Designing a nanobody against a Chitinophaga four-helix bundle protein

How can a nanobody grip a helical surface that mixes oily side chains with charged ones? Burying isoleucine, leucine and phenylalanine is favourable, but stripping water from glutamate or arginine is costly unless the binder supplies a polar partner. A four-helix bundle protein from Chitinophaga poses this problem. All structures and outcomes here are model predictions, and experiments might disagree.

Target sequence: MFGIRTVKLFLYMKKKGTEQVLMRQLLKSGTSIGANIEEAVGASSQRDFIYKLDISCRETRETIFWLKLLRDTQILEQKIAASMLKDSEELARIIGSIQKSIKSRNNKTTPNS

Starting nanobody: QVQLQESGGGLVQAGGSLRLSCAASGTTISKNVMGWYRQAPGKQREWVAGILIDGSTNYADFVKGRFTISRDNAKNTVFLQMNSLKPEDTAVYYCNRFTPATLFGIAPWGKGTQVTVSS

Predicted starting complex, target first:
Amino acid sequence: MFGIRTVKLFLYMKKKGTEQVLMRQLLKSGTSIGANIEEAVGASSQRDFIYKLDISCRETRETIFWLKLLRDTQILEQKIAASMLKDSEELARIIGSIQKSIKSRNNKTTPNS
Amino acid sequence: QVQLQESGGGLVQAGGSLRLSCAASGTTISKNVMGWYRQAPGKQREWVAGILIDGSTNYADFVKGRFTISRDNAKNTVFLQMNSLKPEDTAVYYCNRFTPATLFGIAPWGKGTQVTVSS
């Protein structure tokens, strides 16, 4: 939903002739989330999994930043921005909860007890 | 082609237990990162528990040792054992693969299974 929506939003805004510099930043960060999740799925170790998840988390936070900027400068319509922010914030919470759990468990077992 | 079917929900008193099942077809659960998620009315979906390919398990903070995720690779099924249930656990519970297709809505979420915990 979110990655596809990011591409569709970019194509829609490009068709309207909207300033492309900021929209290209949104496209880059929004699509990078999916690429890093796909790499995490293929990871052979928990360490590699969390490493790729960390990248996805940063890209999700960056995507939220760009969406807010485009909303607050009125380049992106308020209803579209609100919908995309809701989805991106849900994704950030899911990824963040998984990261927190793995890092917390590793701290508890790190002494190799 | 990948199909995940949640079951085992129902109405239970606070302090009670339920065991959720997620039967998979079109994919091998042991080769995927699998997770349980939940969504209460008017709230956003949140992650509950996960089981990685190597079998290691992780849980959200609110679980606090009350839930256990597991899998039976021979039955291609993921489970969520839920003990000491609280009214705050009332939600529709979903299982899914941790993939871009699922997380970005290309592959839809299943119908889920309703868990209702009465006080």
């Amino acid at each position: 939903m979110f990655g596809i929506r990011t591409v569709k939003l970019f194509l829609y805004m490009k068709k309207k002739g909207t300033e492309q510099v900021l929209m290209r930043q949104l496209l880059k960060s929004g699509t990078s989330i999916g690429a890093n999740i796909e790499e995490a799925v293929g990871a052979s170790s928990q360490r590699d999994f969390i490493y790729k998840l960390d990248i996805s988390c940063r890209e999700t936070r960056e995507t939220i930043f760009w969406l807010k900027l485009l909303r607050d400068t009125q380049i992106l319509e308020q209803k579209i921005a609100a919908s995309m922010l809701k989805d991106s914030e849900e994704l950030a919470r899911i990824i963040g909860s998984i990261q927190k759990s793995i890092k917390s468990r590793n701290n508890k077992t790190t002494p190799n007890s | 082609q990948v199909q995940l079917q949640e079951s085992g929900g129902g109405l239970v008193q606070a302090g009670g237990s339920l065991r959720l099942s997620c039967a998979a077809s079109g994919t091998t659960i042991s080769k995927n990162v699998m997770g349980w998620y939940r969504q209460a009315p008017g709230k956003q979906r949140e992650w509950v528990a996960g089981i990685l390919i190597d079998g290691s398990t992780n849980y959200a903070d609110f679980v606090k040792g009350r839930f256990t995720i597991s899998r039976d690779n021979a039955k291609n099924t993921v489970f969520l054992q839920m003990n000491s249930l609280k009214p705050e656990d009332t939600a529709v519970y979903y299982c899914n693969r941790f993939t871009p297709a699922t997380l970005f809505g290309i592959a839809p979420w299943g119908k889920g299974t309703q868990v209702t915990v009465s006080s």

Numbering runs sequentially along each chain rather than by an antibody scheme. Every mutation is in the nanobody, and the residues it touches are the target's. Each round mutates the template, the best design so far. The starting nanobody meets the target with its three CDR loops and with framework residues, including Tyr37 and Trp47.

Round 1. What follows from serine in place of CDR2's Asn58, with tyrosine for Pro100 and leucine for Gly105 in CDR3? Asn58 touches target Ile102, Pro100 lies against Gly34, Ile37 and Glu38, and Gly105 grazes Met1. Result: The variant ranks worse and cannot be placed reliably. Added bulk may crowd CDR3.

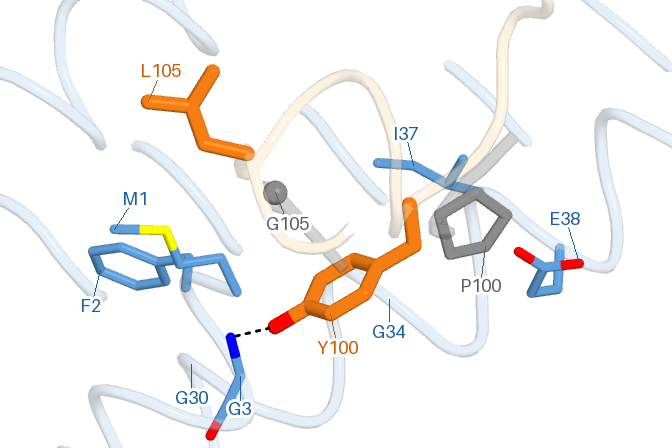
Tyrosine at 100 and leucine at 105 near target Met1, Gly34, Ile37 and Glu38, with old side chains gray, new ones orange and target residues blue. In every panel, a dashed line is a polar contact in that particular model; the discussion ignores those that don't recur across predictions.

Round 2. What about leucine in place of Asn58 and Phe98, glycine for Pro100 and isoleucine for Leu103? Asn58 meets target Ile102; in CDR3, Phe98 covers Ile37, Phe49, Leu53 and Ile98, Pro100 touches Gly34, Ile37 and Glu38, and Leu103 meets Ile37 and Leu91. Result: The predicted effect is strongly positive, and this becomes the template. Leu58 meets target Ile102, Leu98 meets Phe49, and Ile103 meets Leu91 and Ile94. Gly100 has no lasting contact, but its flexibility may help the loop settle.

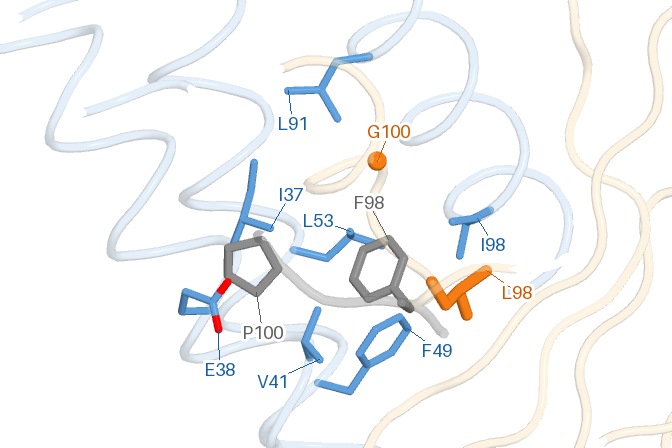
Leucine at 98 and glycine at 100 near target Ile37, Glu38, Phe49 and Leu53.

Round 3. How does the template take histidine in place of Val33, leucine for Tyr59, tyrosine for Arg97 and valine for Ala101? CDR1's Val33 touches target Val41 and Phe49, Tyr59 makes a backbone hydrogen bond to target Ser101, and the other two lack steady contacts. Result: It ranks worse. The pose shifts; Val101 reaches target Ile37 and the backbone bond survives, but His33 loses Val41. Polar histidine may suit this oily spot poorly.

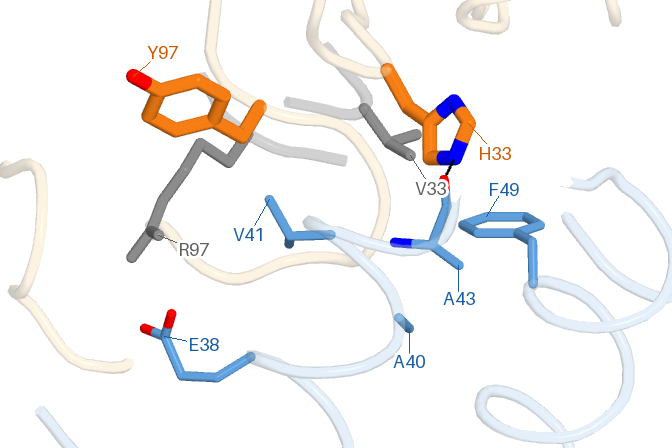
Histidine at 33 and tyrosine at 97 near target Glu38, Val41 and Phe49.

Round 4. What happens with asparagine in place of Asp54, valine for Gly100, leucine for Phe104 and alanine for Gly105? Asp54 brushes target Ser44, Ser45 and Gln46, Phe104 contacts Phe2, Asp87, Ser88 and Leu91, and neither glycine holds a contact. Result: The variant is far inferior by the score, with no dependable placement. Losing the ring or stiffening CDR3 could be responsible.

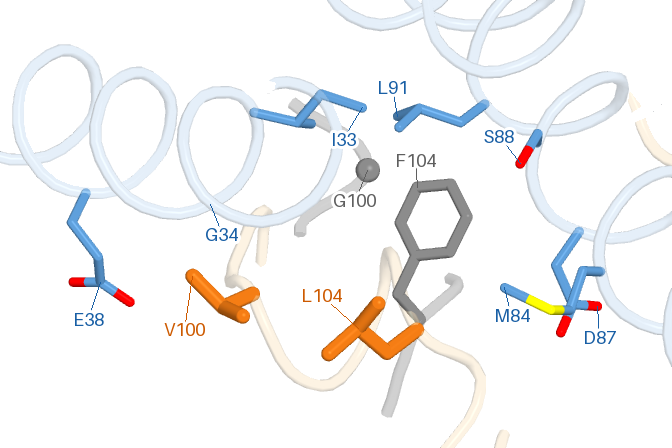
Leucine at 104 and valine at 100 near target Gly34, Asp87, Ser88 and Leu91.

Round 5. What of valine in place of Ile29, proline for Ile53, asparagine for Leu58 and phenylalanine for Leu98? Ile29 has no regular partner, Ile53 grazes target Val41, Leu58 meets Ile102 and Leu98 meets Phe49. Result: The predicted effect is about neutral, so the template stays. Asn58 retains target Ile102, while Phe98 contacts Ile37, Ile94 and Ile98. Restoring both starting residues costs little here, which indirectly points to positions 100 and 103 for round 2's gain.

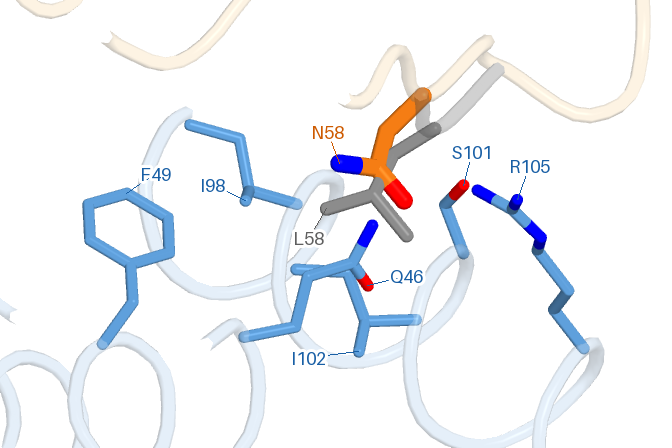
Asparagine at 58 near target Phe49, Ser101 and Ile102.

Round 6. And threonine in place of Ile53, methionine for Leu58 and leucine for Phe104? Ile53 skims target Val41, Leu58 touches Ile102, and Phe104 meets Phe2, Asp87, Ser88 and Leu91. Result: This ranks far worse, and its position is uncertain. Leu104 is shared with round 4, suggesting that leucine cannot replace the broad, flat ring.

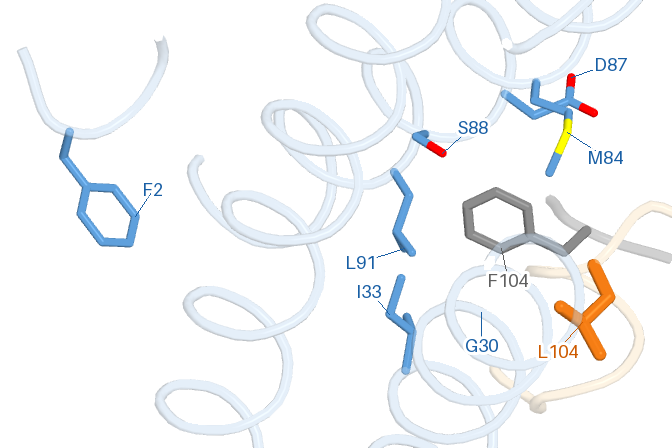
Leucine at 104 near target Phe2, Asp87, Ser88 and Leu91.

Round 7. What comes of isoleucine in place of Leu52, proline for Ile53 and serine for Ala101? CDR2's Leu52 rests against target Gln46 and Phe49, Ile53 brushes Val41, and Ala101 has no steady partner. Result: The variant is superior by the score, and all three mutations enter the template. Ile52 keeps the same partners, while Pro53 and the new Ser101 hold none. Contacts do not explain the gain; a stiffer CDR2 might.

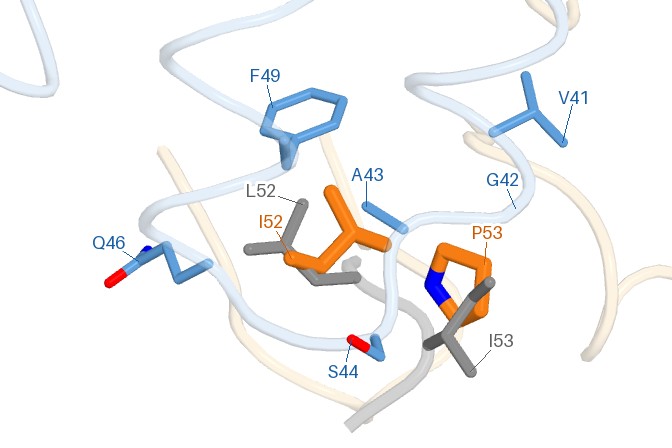
Isoleucine at 52 and proline at 53 near target Val41, Ala43, Gln46 and Phe49.

Round 8. How do alanine in place of Lys31 and Gly100, tyrosine for Leu58 and phenylalanine for Tyr59 fare? Lys31 grazes target Val41, Leu58 touches Phe49 and Ile102, Tyr59 has its backbone bond, and Gly100 is free. Result: The predicted effect is strongly negative. Tyr58 hydrogen-bonds to target Gln46 and touches Ser101, Ile102 and Arg105, while Ala100 meets Glu38. The pose moves, perhaps to accommodate them, and framework Asp61 loses its hydrogen bond to target Ser104. More contacts need not mean a better fit.

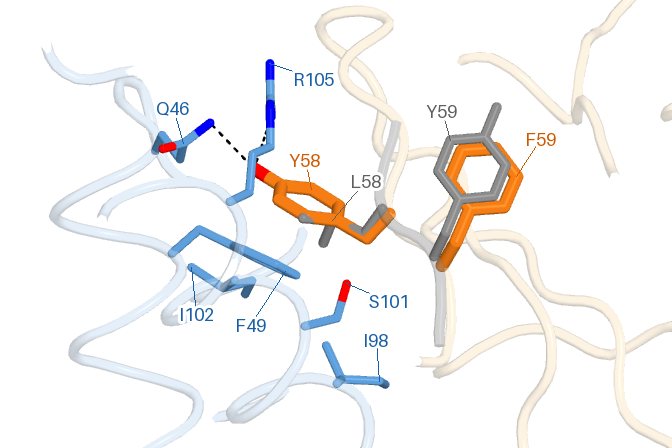
Tyrosine at 58 and phenylalanine at 59 near target Gln46, Ser101, Ile102 and Arg105.

Round 9. What about isoleucine in place of Leu58, glutamine for Tyr59 and glycine for Thr102? Leu58 spans target Phe49 and Ile102, Tyr59 bonds to Ser101, and Thr102 has no lasting contact. Result: It ranks worse. In a shifted pose, Gln59 keeps the backbone bond, and Gly102 and Ile103 approach target Gly30. Ile58 loses Phe49, possibly because its branching differs from leucine's.

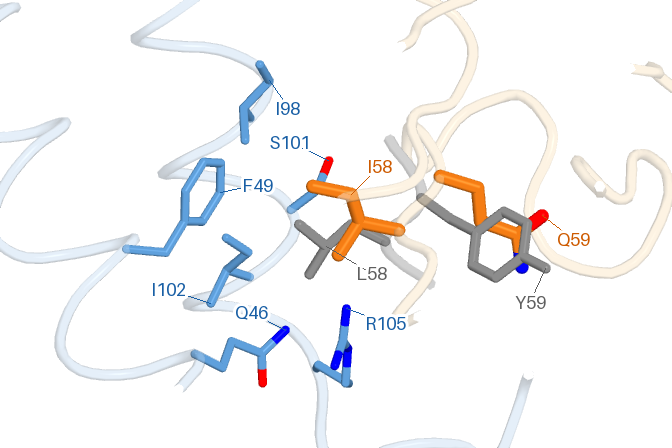
Isoleucine at 58 and glutamine at 59 near target Phe49, Ser101 and Ile102.

Round 10. What do phenylalanine in place of Tyr59, aspartate for Gly100, glycine for Ser101 and isoleucine for Gly105 do? Tyr59 makes its backbone bond, Gly105 skims target Phe2 and Leu91, and the others touch nothing steadily. Result: The design is inferior by the score. Asp100 grazes target Ile37, Ala40 and Lys52, Ile105 meets Ile33 and Ile37, and Asp61's bond is lost as the pose changes. Filling both glycine positions may distort CDR3.

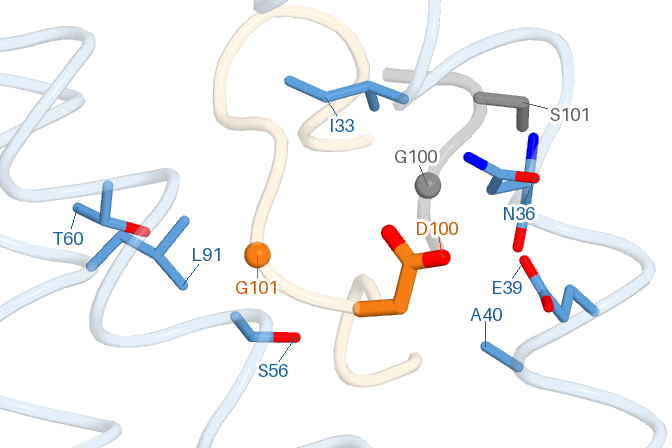
Aspartate at 100 and glycine at 101 near target Ile33, Asn36 and Ala40, with the old binder laid onto the new pose.

Round 11. What follows from alanine in place of Val33 and Pro53, glutamine for Ile103 and leucine for Ile106? Val33 touches target Val41 and Phe49, Pro53 is free, Ile103 now meets Arg5, and Ile106 meets Leu91. Result: The predicted effect is negative. The binder moves, and Ala33 and Gln103 gain backbone bonds to target Val41 and Phe2. However, Leu106 leaves Leu91, and the hydrogen bonds from Asp61 and from Trp109 to target Glu90 vanish, which may outweigh the gains.

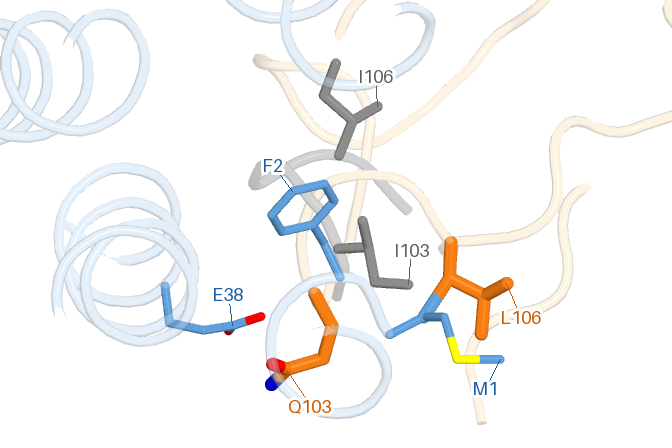
Glutamine at 103 and leucine at 106 near target Met1, Phe2 and Glu38, with the old binder laid onto the new pose.

Round 12. And tryptophan in place of Tyr59, methionine for Gly100, threonine for Ser101 and tyrosine for Phe104? Tyr59 has its backbone bond, Phe104 touches target Ser88 and Leu91, and the others lack steady partners. Result: The variant ranks worse. Trp59 adds target Arg105, Met100 meets Gly34, and Tyr104 moves to Met84; the pose shifts and Asp61's bond goes. The added hydroxyl may fit poorly where phenylalanine sat.

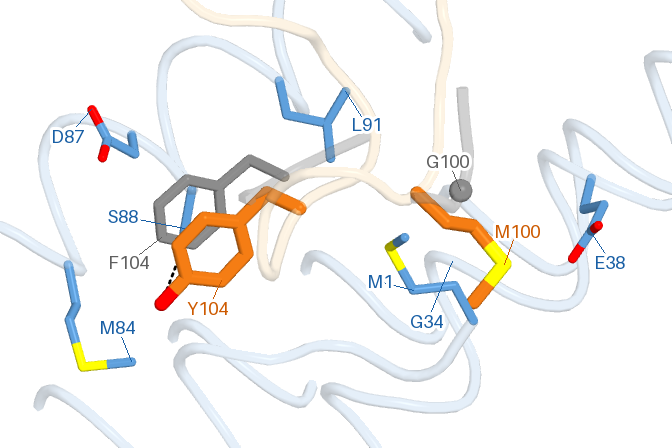
Tyrosine at 104 and methionine at 100 near target Gly34, Met84, Ser88 and Leu91.

Round 13. What happens with methionine in place of Val33 and Leu58, and tryptophan for Ile103? Val33 contacts target Val41 and Phe49, Leu58 contacts Phe49 and Ile102, and Ile103 meets Arg5. Result: It ranks about level, and the template stands. Both methionines reach target Ile98, and Trp103 covers Arg5, Thr6 and Met84, though the pose shifts and Asp61's bond breaks. These positions seem to tolerate larger nonpolar residues, which casts further suspicion on Leu104 in round 6.

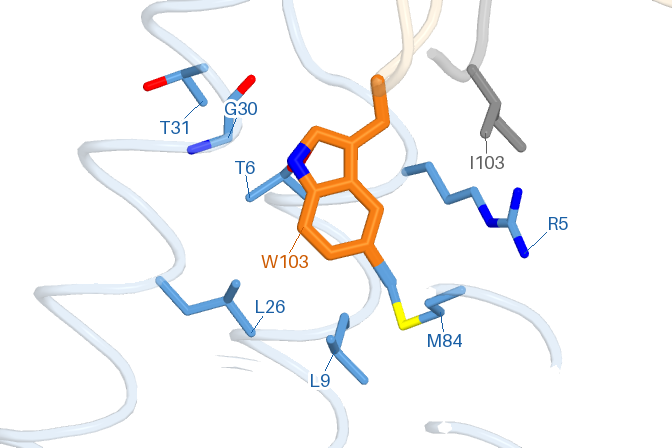
Tryptophan at 103 near target Arg5, Thr6 and Met84.

Round 14. What of glutamine in place of Leu58 and Gly100, tyrosine for Ile103 and proline for Phe104? Leu58 touches target Phe49 and Ile102, Gly100 is free, Ile103 meets Arg5, and Phe104 meets Ser88 and Leu91. Result: The variant is far inferior by the score. In an altered pose lacking Asp61's bond, Gln58 keeps target Ile102, Gln100 meets Gly34, and Tyr103 meets Gly30 and Met84. Pro104 holds no contact, so a likely anchor is gone.

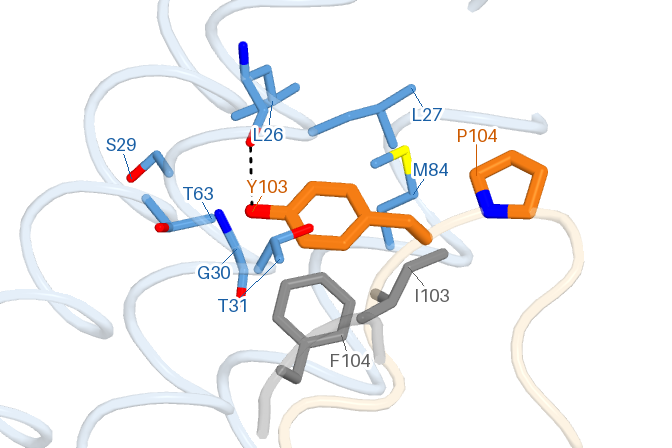
Tyrosine at 103 and proline at 104 near target Gly30, Thr63 and Met84, with the old binder laid onto the new pose.

Round 15. How do tyrosine in place of Lys31 and phenylalanine for both Ile52 and Ile103 fare? Lys31 brushes target Val41, Ile52 touches Gln46 and Phe49, and Ile103 meets Arg5. Result: The design ranks far worse. The pose shifts, with Tyr31 and Phe52 keeping the old partners and Phe103 moving to target Phe2, Gly30 and Leu91. Since tryptophan is tolerated at 103, size there is an unlikely explanation; crowding at 52 is possible.

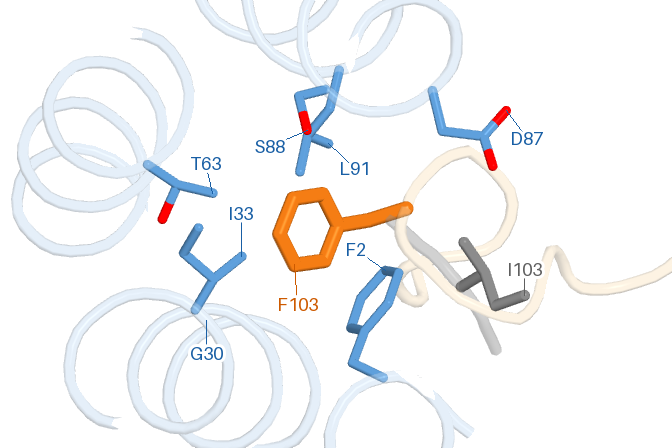
Phenylalanine at 103 near target Phe2, Gly30 and Leu91.

Round 16. What about leucine in place of Ile52, phenylalanine for Leu98 and alanine for both Gly100 and Ser101? Ile52 meets target Gln46 and Phe49, Leu98 skims Ile37, Val41 and Leu53, and the others are free. Result: The predicted effect is strongly negative, with no trustworthy placement. Earlier templates carry Leu52 and Ala101, and round 5 tolerates Phe98, so Ala100 is the leading suspect.

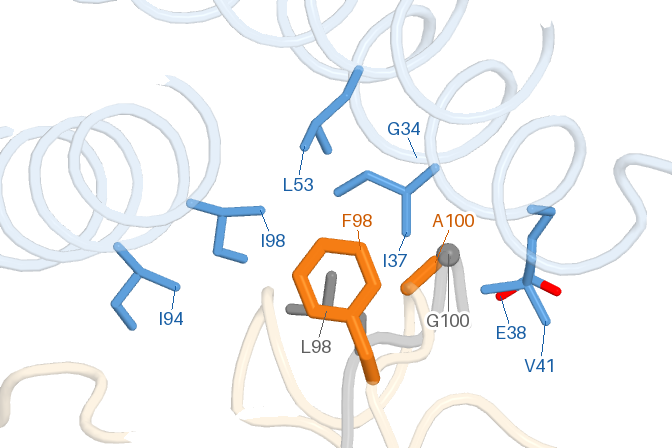
Phenylalanine at 98 and alanine at 100 near target Gly34, Ile37, Glu38 and Leu53.

Round 17. And methionine in place of Lys31, proline for Leu58 and Gly100, and isoleucine for Phe104? Lys31 grazes target Val41, Leu58 touches Phe49 and Ile102, Gly100 is free, and Phe104 meets Ser88 and Leu91. Result: This ranks far worse and finds no reliable position. Prolines constrain the backbone and the ring is lost; either could be responsible.

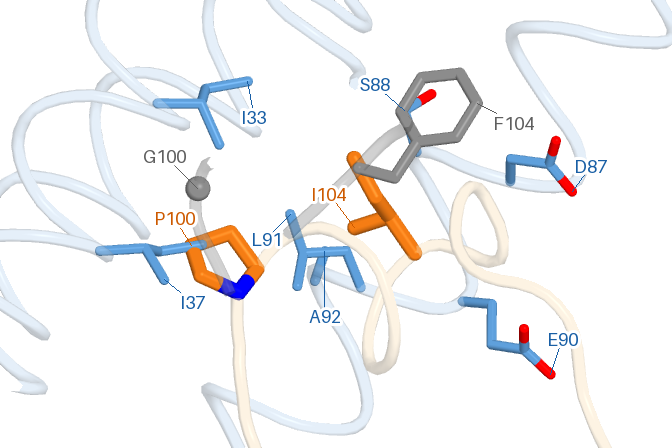
Isoleucine at 104 and proline at 100 near target Ile37, Ser88 and Leu91, with the variant laid onto the earlier design's pose.

Round 18. What comes of valine in place of Ile29, asparagine for Arg97, glycine for Thr99 and glutamate for Thr102? Thr99 brushes target Ile37, and the others have no steady contact. Result: The variant is far superior by the score and becomes the template. Asn97 and Asn32 meet target Val41, Gly99 skims Leu91 and Ile94, Glu102 grazes Asp87, Ile103 gains Ser83 and Phe104 gains Gly30. A smaller residue at 97 and a second glycine may let CDR3 sit closer. Asp61's bond disappears here too, so it seems dispensable.

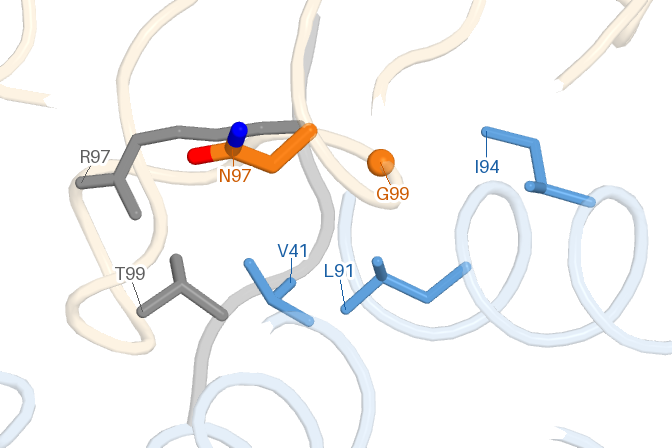
Glycine at 99 and asparagine at 97 near target Val41, Leu91 and Ile94, with the old binder laid onto the new pose.

The best design overall combines the mutations of rounds 2, 7 and 18. It ranks far better than the start, and its interface is predicted with confidence.

Final nanobody: QVQLQESGGGLVQAGGSLRLSCAASGTTVSKNVMGWYRQAPGKQREWVAGIIPDGSTLYADFVKGRFTISRDNAKNTVFLQMNSLKPEDTAVYYCNNLGGSEIFGIAPWGKGTQVTVSS

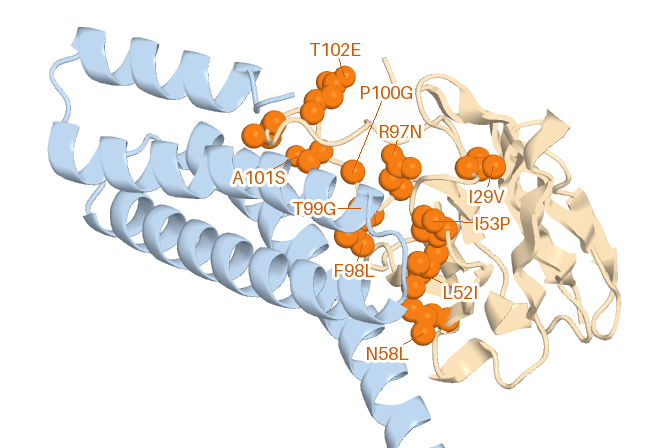
The final complex, with the target pale blue, the binder pale orange and side chains that differ from the start as orange spheres.

What does this target want? The predictions favor nonpolar side chains over its oily centre: binder Val33, Ile52 and Leu98 around target Phe49, Leu58 against Ile102, Ile106 against Ile37 and Leu91, and framework Tyr37, Trp47 and Trp109 along the helix bearing Ile94 and Ile98. They favor phenylalanine at binder position 104, which finally lies among target Gly30, Ile33, Thr63, Met84, Asp87 and Ser88.

Polar partners line the rim: binder Gln44 bonds to target Arg93, Arg45 and Trp109 to Glu90, Ser101 to Asp87, and Asp54 to the backbone of Ser44 and Gln46. Binder Thr57 and Tyr59 add backbone bonds to target Arg105 and Ser101.

The predictions also favor a compact, flexible CDR3, with asparagine at 97 and glycines at 99 and 100. They disfavor replacing the binder's Gly100, Phe104 or Tyr59, filling Gly105, or placing rings at 52 or 58. Because mutations always come in groups, each preference remains an inference.